# A nanobody against a prefoldin helix and strand

The nanobody covered a patch of probable prefoldin subunit 6, from an arthropod, where helices lie beside an exposed β-strand. The surface combines backbone groups available for hydrogen bonding, aliphatic side chains and scattered charges. All structures and binding outcomes described here were computed, not measured.

Target sequence: MAENDLSKTTTLRSQLDGQLNENKVVKEELDRLDSSAVVYKLIGPALIKQDFEEARQNVNKRIDYIQQEIKRHEGNIEDVEKKAEEKRESIGKLQQQMQQIMIKQSQESQ

Starting nanobody: QVQLQESGGGLVQAGGSLRLSCAASGSIHGPYSYGWYRQAPGKQREFVAISLRWLVVTAGSVKGRFTISRDNAKNTVYLQMNSLEPEDTAVYYCNVVLGSREYWGQGTQVTVSA

Predicted starting complex, target first:
């Protein structure tokens, strides 16, 4: 359960990193261009001309959204890892207790 | 890894047309963006066009003359160049951004004579 949730969250984080990089490349190119550049929105097979400054703002909003989602998933990963570590510690303590009990029983049964 | 190979360059007279192709090979699974850049001798590489799954941007200098397109089944991106001018003479490079990685081709020469 916790390991499966961690795998899903890590996969989603990797997908978000890819999307962030893609949008950052677009942002860098848009920031270097002047208003003579032509921007189109792709809707299915169609290209619909967009206002240049509106397109820039939309890319910035997408970057902000993706960064917020990455922070949220980093928190989820941290929580799952903390729970997994607590379980490993509890199992280790139980194993040590069982080993000591077995050693004591061996020594007492003379 | 991903390797990119441009083709379709050559010598053409002003007013002519060329279609550049960029074939991607290797482990490509749905690239997020394709781009074309160009570099003339003694100048820095400049942006020509980029295609995302939801946005296409072209440089103002090629407005109305160049069109980027893609064929995802062949992992190939195209640049249709019309009404070519001598100022379009350059080495043209394709670029792919896939996940956190960026890949570049070796370039194809386009020469436009007056």
């Amino acid at each position: 359960m916790a390991e499966n949730d961690l795998s899903k969250t890590t996969t989603l984080r990797s997908q978000l990193d890819g999307q962030l990089n893609e949008n950052k490349v677009v942002k860098e190119e848009l920031d270097r261009l002047d208003s003579s550049a032509v921007v189109y929105k792709l809707i299915g097979p169609a290209l619909i001309k967009q206002d240049f400054e509106e397109a820039r703002q939309n890319v910035n909003k997408r970057i902000d959204y993706i960064q917020q989602e990455i922070k949220r998933h980093e928190g989820n990963i941290e929580d799952v890892e903390k729970k997994a570590e607590e379980k490993r510690e509890s199992i280790g303590k139980l194993q040590q207790q069982m080993q000591q009990i077995m050693i004591k029983q061996s020594q007492e049964s003379q | 890894q991903v390797q990119l190979q441009e083709s379709g360059g050559g010598l053409v007279q002003a007013g002519g047309s060329l279609r550049l192709s960029c074939a991607a090979s290797g482990s490509i699974h749905g690239p997020y963006s394709y781009g074309w850049y160009r570099q003339a001798p003694g100048k820095q590489r400049e942006f020509v066009a980029i295609s995302l799954r939801w946005l296409v941007v072209t440089a103002g200098s090629v407005k109305g003359r160049f069109t980027i397109s893609r064929d995802n089944a062949k992992n190939t991106v195209y640049l249709q160049m019309n009404s070519l001018e001598p100022e379009d003479t350059a080495v043209y490079y394709c670029n792919v951004v896939l996940g956190s990685r960026e890949y570049w081709g070796q370039g194809t020469q386009v020469t436009v004579s007056a």

Numbering is sequential along each chain, rather than by an antibody scheme. Initially, the binder's CDR2 residues W54, V56 and T58 paired backbone to backbone with target L42, Y40 and V38. Framework residues Y37 and F47 met target E29, and CDR3 reached target N21 and V25. Every substitution was made in the binder, and each design was built from and compared with the best so far, called the reference.

## The CDR2 strand and its neighbours

The first design combined Y32R, V56R and V57Y. Y32 had only grazed target E22, V56 had rested on target Y40 and L47, and V57 on target L30 and V39. Carrying these substitutions, the binder was predicted to bind far worse than the reference. No reliable pose emerged. Replacing compact valines with a long cation and a large ring may have disturbed the strand pairing, although no single change could be blamed.

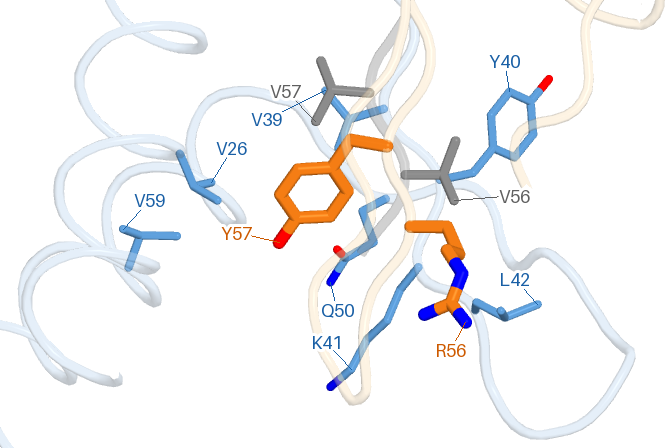
V56R and V57Y near target V39, Y40 and L42, with old side chains in gray, new ones in orange and target residues in blue. Here and below, any dashes link polar atoms that lie close in one sampled model; the text counts only contacts that most of the models share.

V57I alone added a methylene group to the side chain facing target L30 and V39. The predicted effect on complex formation was essentially nil, and V57 was kept. Isoleucine touched the same residues, suggesting that the site tolerated a slightly larger β-branched side chain without rewarding it.

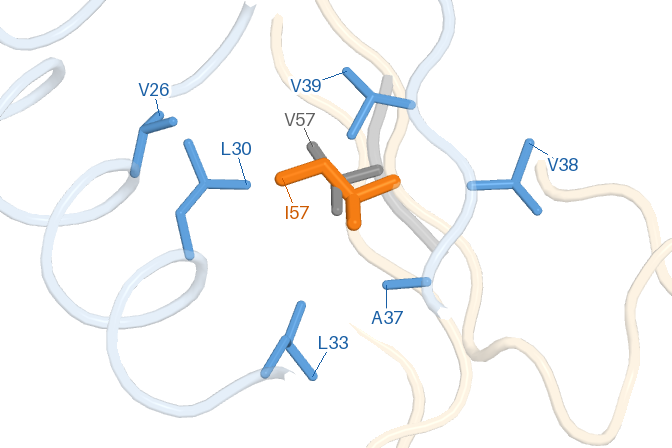
V57I beside target L30, L33 and V39.

V57F presented an aromatic ring to the same target pair, L30 and V39. With it in place, modelled binding was weaker than for the reference. The complex could not be placed with confidence. Phenylalanine is hydrophobic too, so its size or shape was the likelier difficulty.

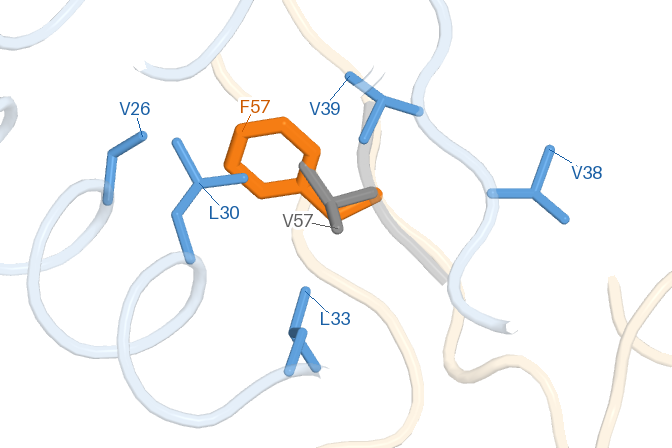
V57F among target V26, L30, L33 and V39.

I50L moved the branch point of a side chain that had lain just at the edge of target V25 and V26. Carrying it, the binder was expected to bind like the reference, and I50 stayed. L50 leaned on target E29, and binder L55 gained contact with target K41, but these additions brought no evident benefit.

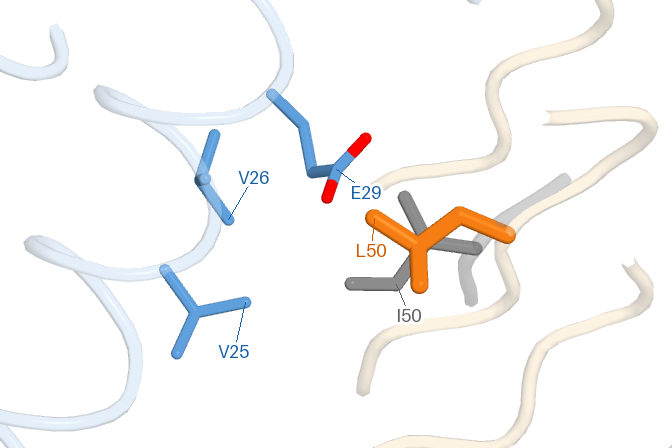
I50L near target V25, V26 and E29.

S33A, W54F and V57N came together. S33 had scarcely reached target E22, W54 had lain against target V59 and R62, and V57 against target L30 and V39. The computed consequence was a large loss of binding. No dependable pose was found. A smaller ring at 54 and a polar amide at 57 could each have weakened hydrophobic packing, but their effects were not separated.

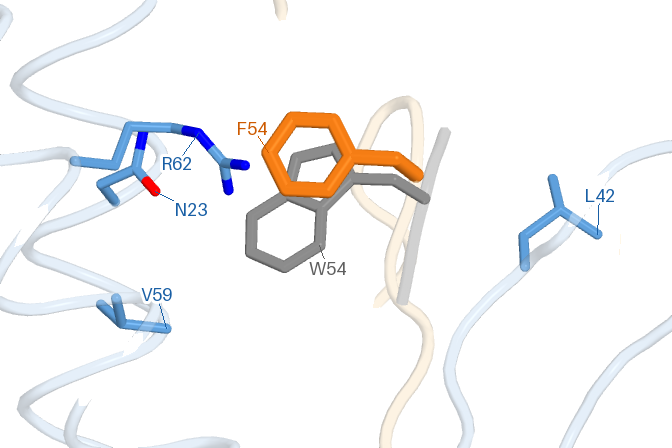
W54F with target N23, L42, V59 and R62.

The next design contained Y32F, R53P and L55E. Y32 had been marginal to target E22, R53 had sat near the like charge of target R62, and L55 had touched target V39. With these in place, predicted binding was far weaker. The pose was again uncertain. Proline may have distorted the approach to the strand, or glutamate may have placed a charge against nonpolar surface.

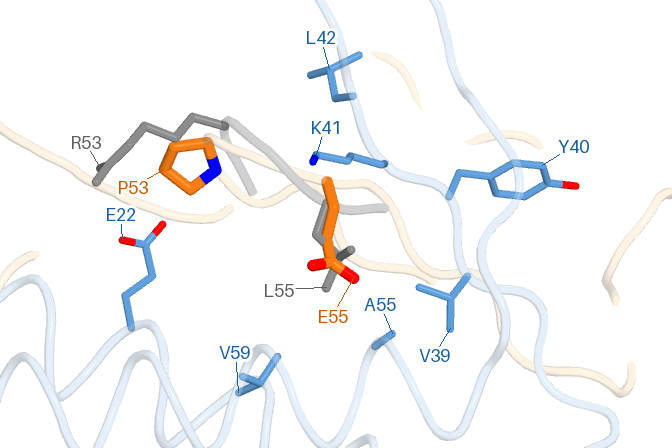
R53P and L55E near target V39, K41 and L42, with the variant laid onto the earlier design's pose.

R53K, V56P and T58V retained the positive charge near target R62 while altering residues whose backbones bonded to target Y40 and V38. Carrying them, the binder was modelled as binding far worse, and the starting sequence remained the reference. No trustworthy complex resulted. V56P was a natural suspect, though it was not isolated, because proline lacks the amide hydrogen used in strand pairing.

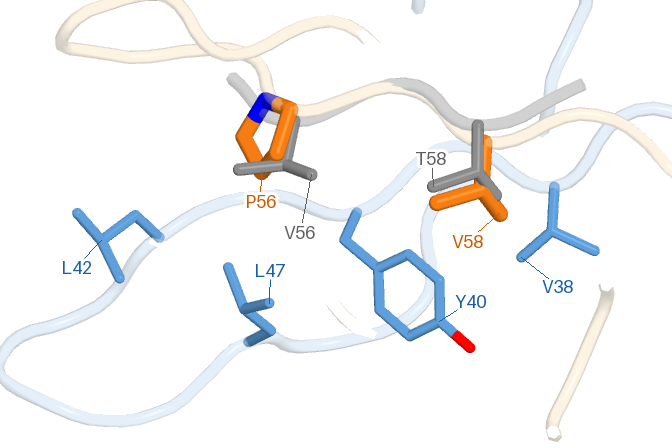
V56P and T58V opposite target V38, Y40, L42 and L47.

## The helix face and the start of the strand

S33Y enlarged a CDR1 residue that had made only glancing contact with target E22. The predicted result was a gain in binding, and this design became the reference. Y33 settled on target V25 and V26, while the backbone of binder G99 acquired a hydrogen bond to target E22. The ring probably covered hydrophobic helix surface that serine was too short to reach.

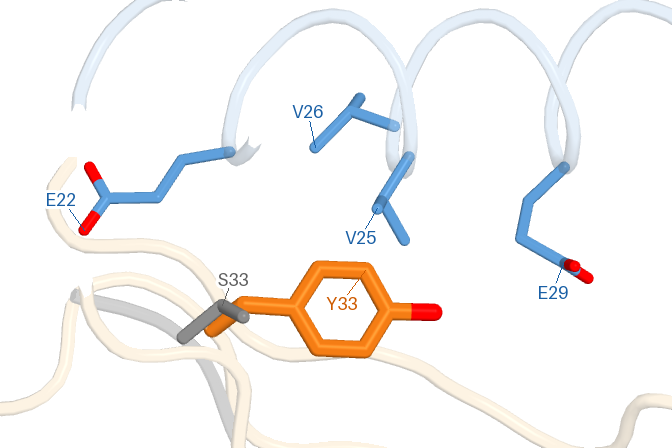
S33Y facing target E22, V25, V26 and E29.

R53Y, L55G and T58Y were then introduced together. In the reference, R53 had only brushed target L42, L55 had contacted target V39 and A55, and T58 had paired with target V38. With these substitutions in place, computed binding was stronger, and all were carried forward.

Y53 lay against target R62 and hydrogen-bonded to it. Y58 preserved the backbone bond and added packing on target Y40. G55 made little contact, while binder W54 exchanged its packing on target R62 for V39. The tyrosines may have outweighed the loss of leucine, but the gain could be assigned only to the group.

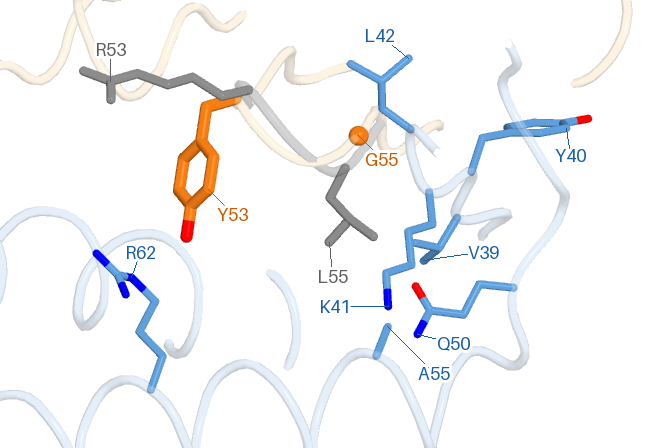
R53Y and L55G near target V39, L42, A55 and R62.

G99Y added a large side chain in CDR3, where the glycine backbone had bonded to target N21 and E22. Carrying it, the binder was predicted to bind worse, so glycine was retained. Of those bonds, only the one to E22 survived. Binder I50 gained contact with target E29, but binder Y32 lost a hydrogen bond to target N23 and Y53 its packing on target R62. Glycine's small size or flexibility may have let the loop approach the helix closely.

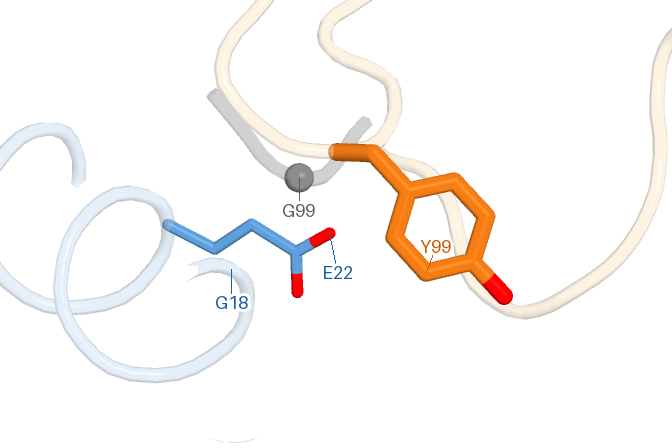
G99Y beside target G18 and E22.

G55I restored a side chain where glycine had merely skirted target Y40, K41 and L42. The modelled effect on complex formation was a gain, making this design the reference. I55 touched both target V26 on the helix and V39 on the strand, plausibly filling the space between them. Binder Y33 gained packing on target E22, and I50 on target V26 and E29. The improvement came even though binder Y32 lost contacts with target E22 and N23, and Y53 lost its hydrogen bond to target R62.

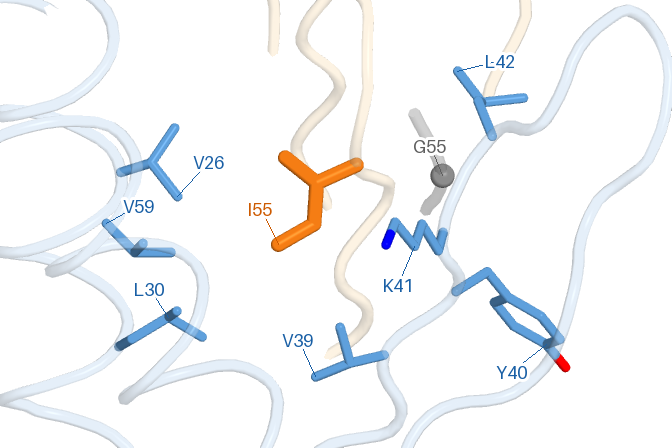
G55I amid target V26, L30, V39 and V59.

## CDR3 and the helix–strand junction

S51N, V97R and G99L changed a residue marginal to target L42, one resting on target V25, and the glycine bonded to target N21 and E22. With these in place, binding was expected to be weaker, and the reference stood. R97 formed a salt bridge with target E29 but also approached the like charge of target R32. Neither N51 nor L99 held a steady contact. Binder Y37 lost its hydrogen bond to target E29, and Y33 shifted from target E22 and V26 toward E29. The salt bridge apparently did not repay the combined disruption.

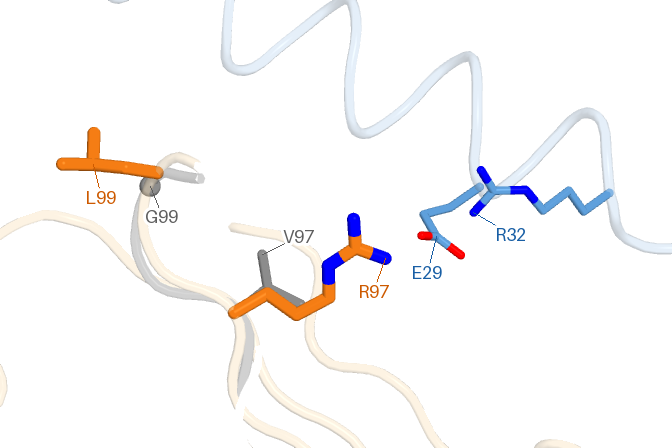
V97R and G99L with target E29 and R32, the old binder laid onto the new pose.

L52I, I55L and V57L exchanged aliphatic side chains along CDR2. L52 had covered target E22, N23 and V26, I55 had spanned target V26 and V39, and V57 had met target L30 and V39. Carrying this set, the binder was computed to bind worse, and it was not adopted. I52 kept only V26, L55 kept only V39, and L57 traded V39 for target L33. Binder Y33 also lost target V26, and G99 its bond to target E22. Chemically conservative changes seemed, together, to have loosened the fit.

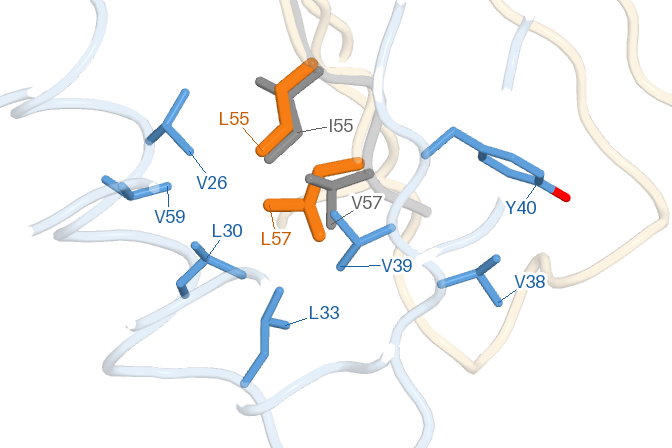
I55L and V57L around target V26, L30, L33 and V39.

Y33L, Y53W and I55P followed. Y33 had covered target E22, V25 and V26, Y53 had been only loosely associated with target R62 and its surroundings, and I55 had linked target V26 and V39. The predicted consequence was a large loss, leaving the reference unchanged. L33 no longer reached E22, W53 found no stable partner, and P55 touched target V26 and V59. Binder W54 made new contacts with target K41 and R62 but lost its hydrogen bond to target N23 and its backbone pairing with L42. Proline may have bent the adjoining strand, although the other substitutions could have contributed.

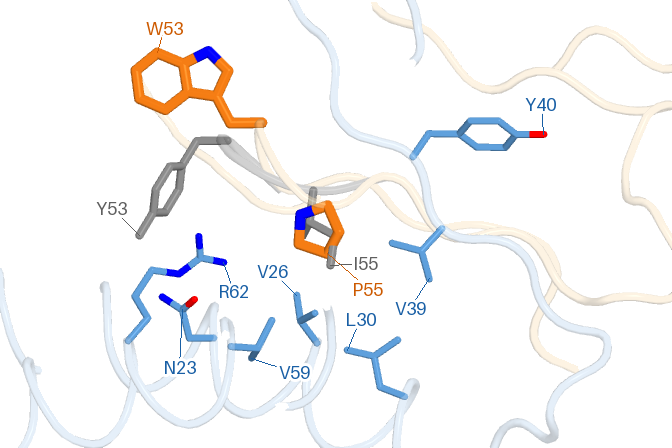
Y53W and I55P near target N23, V26, V39, V59 and R62.

I55L was next made alone, replacing the isoleucine between target V26 and V39 with its isomer. With leucine in place, modelled binding was weaker, so I55 stayed. L55 touched V39 but not V26. Binder Y33 and L52 also lost packing on target E22, and I50 on target E29. Because the isomers are similar in size and hydrophobicity, the position of the branch probably mattered.

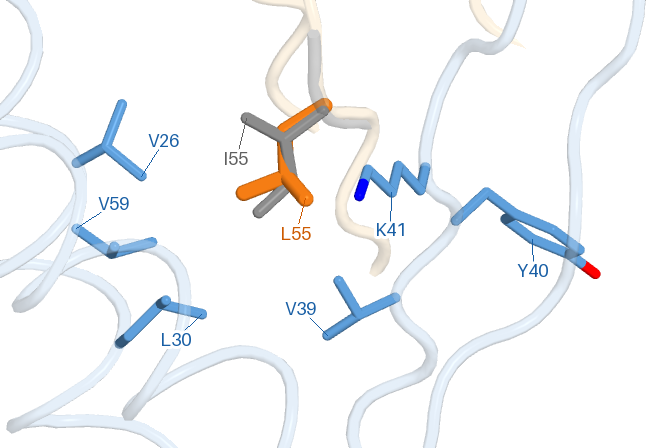
I55L between target V26 and V39.

L52F put a ring where leucine had covered target E22, N23 and V26. Carrying it, the binder was predicted to bind worse than the reference, and L52 was kept. F52 contacted the same residues, so its own contacts did not explain the loss. It may have displaced its neighbours: binder Y33 lost target E22, I50 lost target E29, and W54 lost its hydrogen bond to target N23.

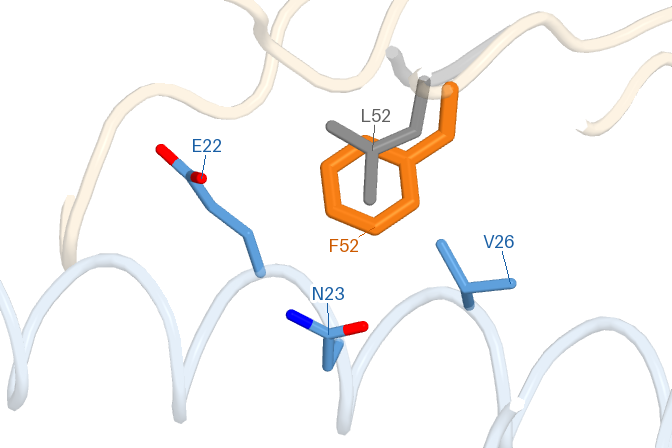
L52F against target E22, N23 and V26.

## What this surface favors

The best design was the one produced by G55I. It differed from the start by S33Y, R53Y, L55I and T58Y, had a confidently modelled interface, and was predicted to bind far better.

Final nanobody: QVQLQESGGGLVQAGGSLRLSCAASGSIHGPYYYGWYRQAPGKQREFVAISLYWIVVYAGSVKGRFTISRDNAKNTVYLQMNSLEPEDTAVYYCNVVLGSREYWGQGTQVTVSA

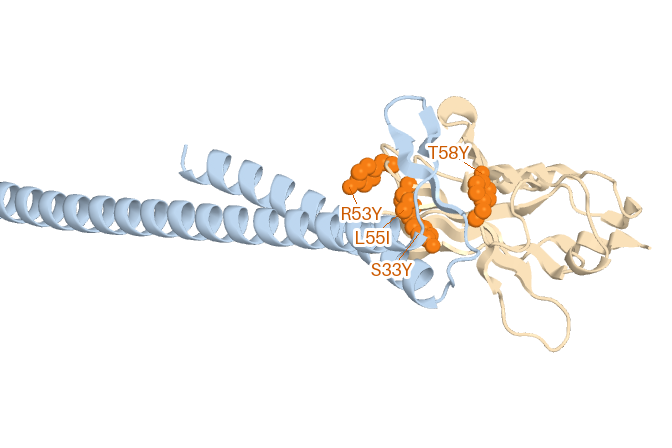
The whole final complex, with the target pale blue, the binder pale orange and side chains that differ from the start shown as orange spheres.

The predictions favored an intact CDR2 strand, with binder positions 54, 56 and 58 paired to target L42, Y40 and V38. Designs with proline in or beside this strand fared badly, though always alongside other substitutions. W54 packed on target N58, V59 and R62. Tyrosines at 53 and 58 belonged to a favorable combination, but neither was tested alone.

The clearest individual preferences were tyrosine at binder position 33, over target V25 and V26, and isoleucine at 55, bridging target V26 and V39. Position 57 suited valine or isoleucine, 52 preferred leucine to phenylalanine, and 50 accepted either isoleucine or leucine. Binder Y37, F47 and V97 completed the cover of the helix, and G99 supplied backbone bonds to target N21 and E22. Overall, the predictions favored closely fitted hydrophobic side chains around a paired backbone, and argued against aromatic bulk at binder positions 52, 57 and 99.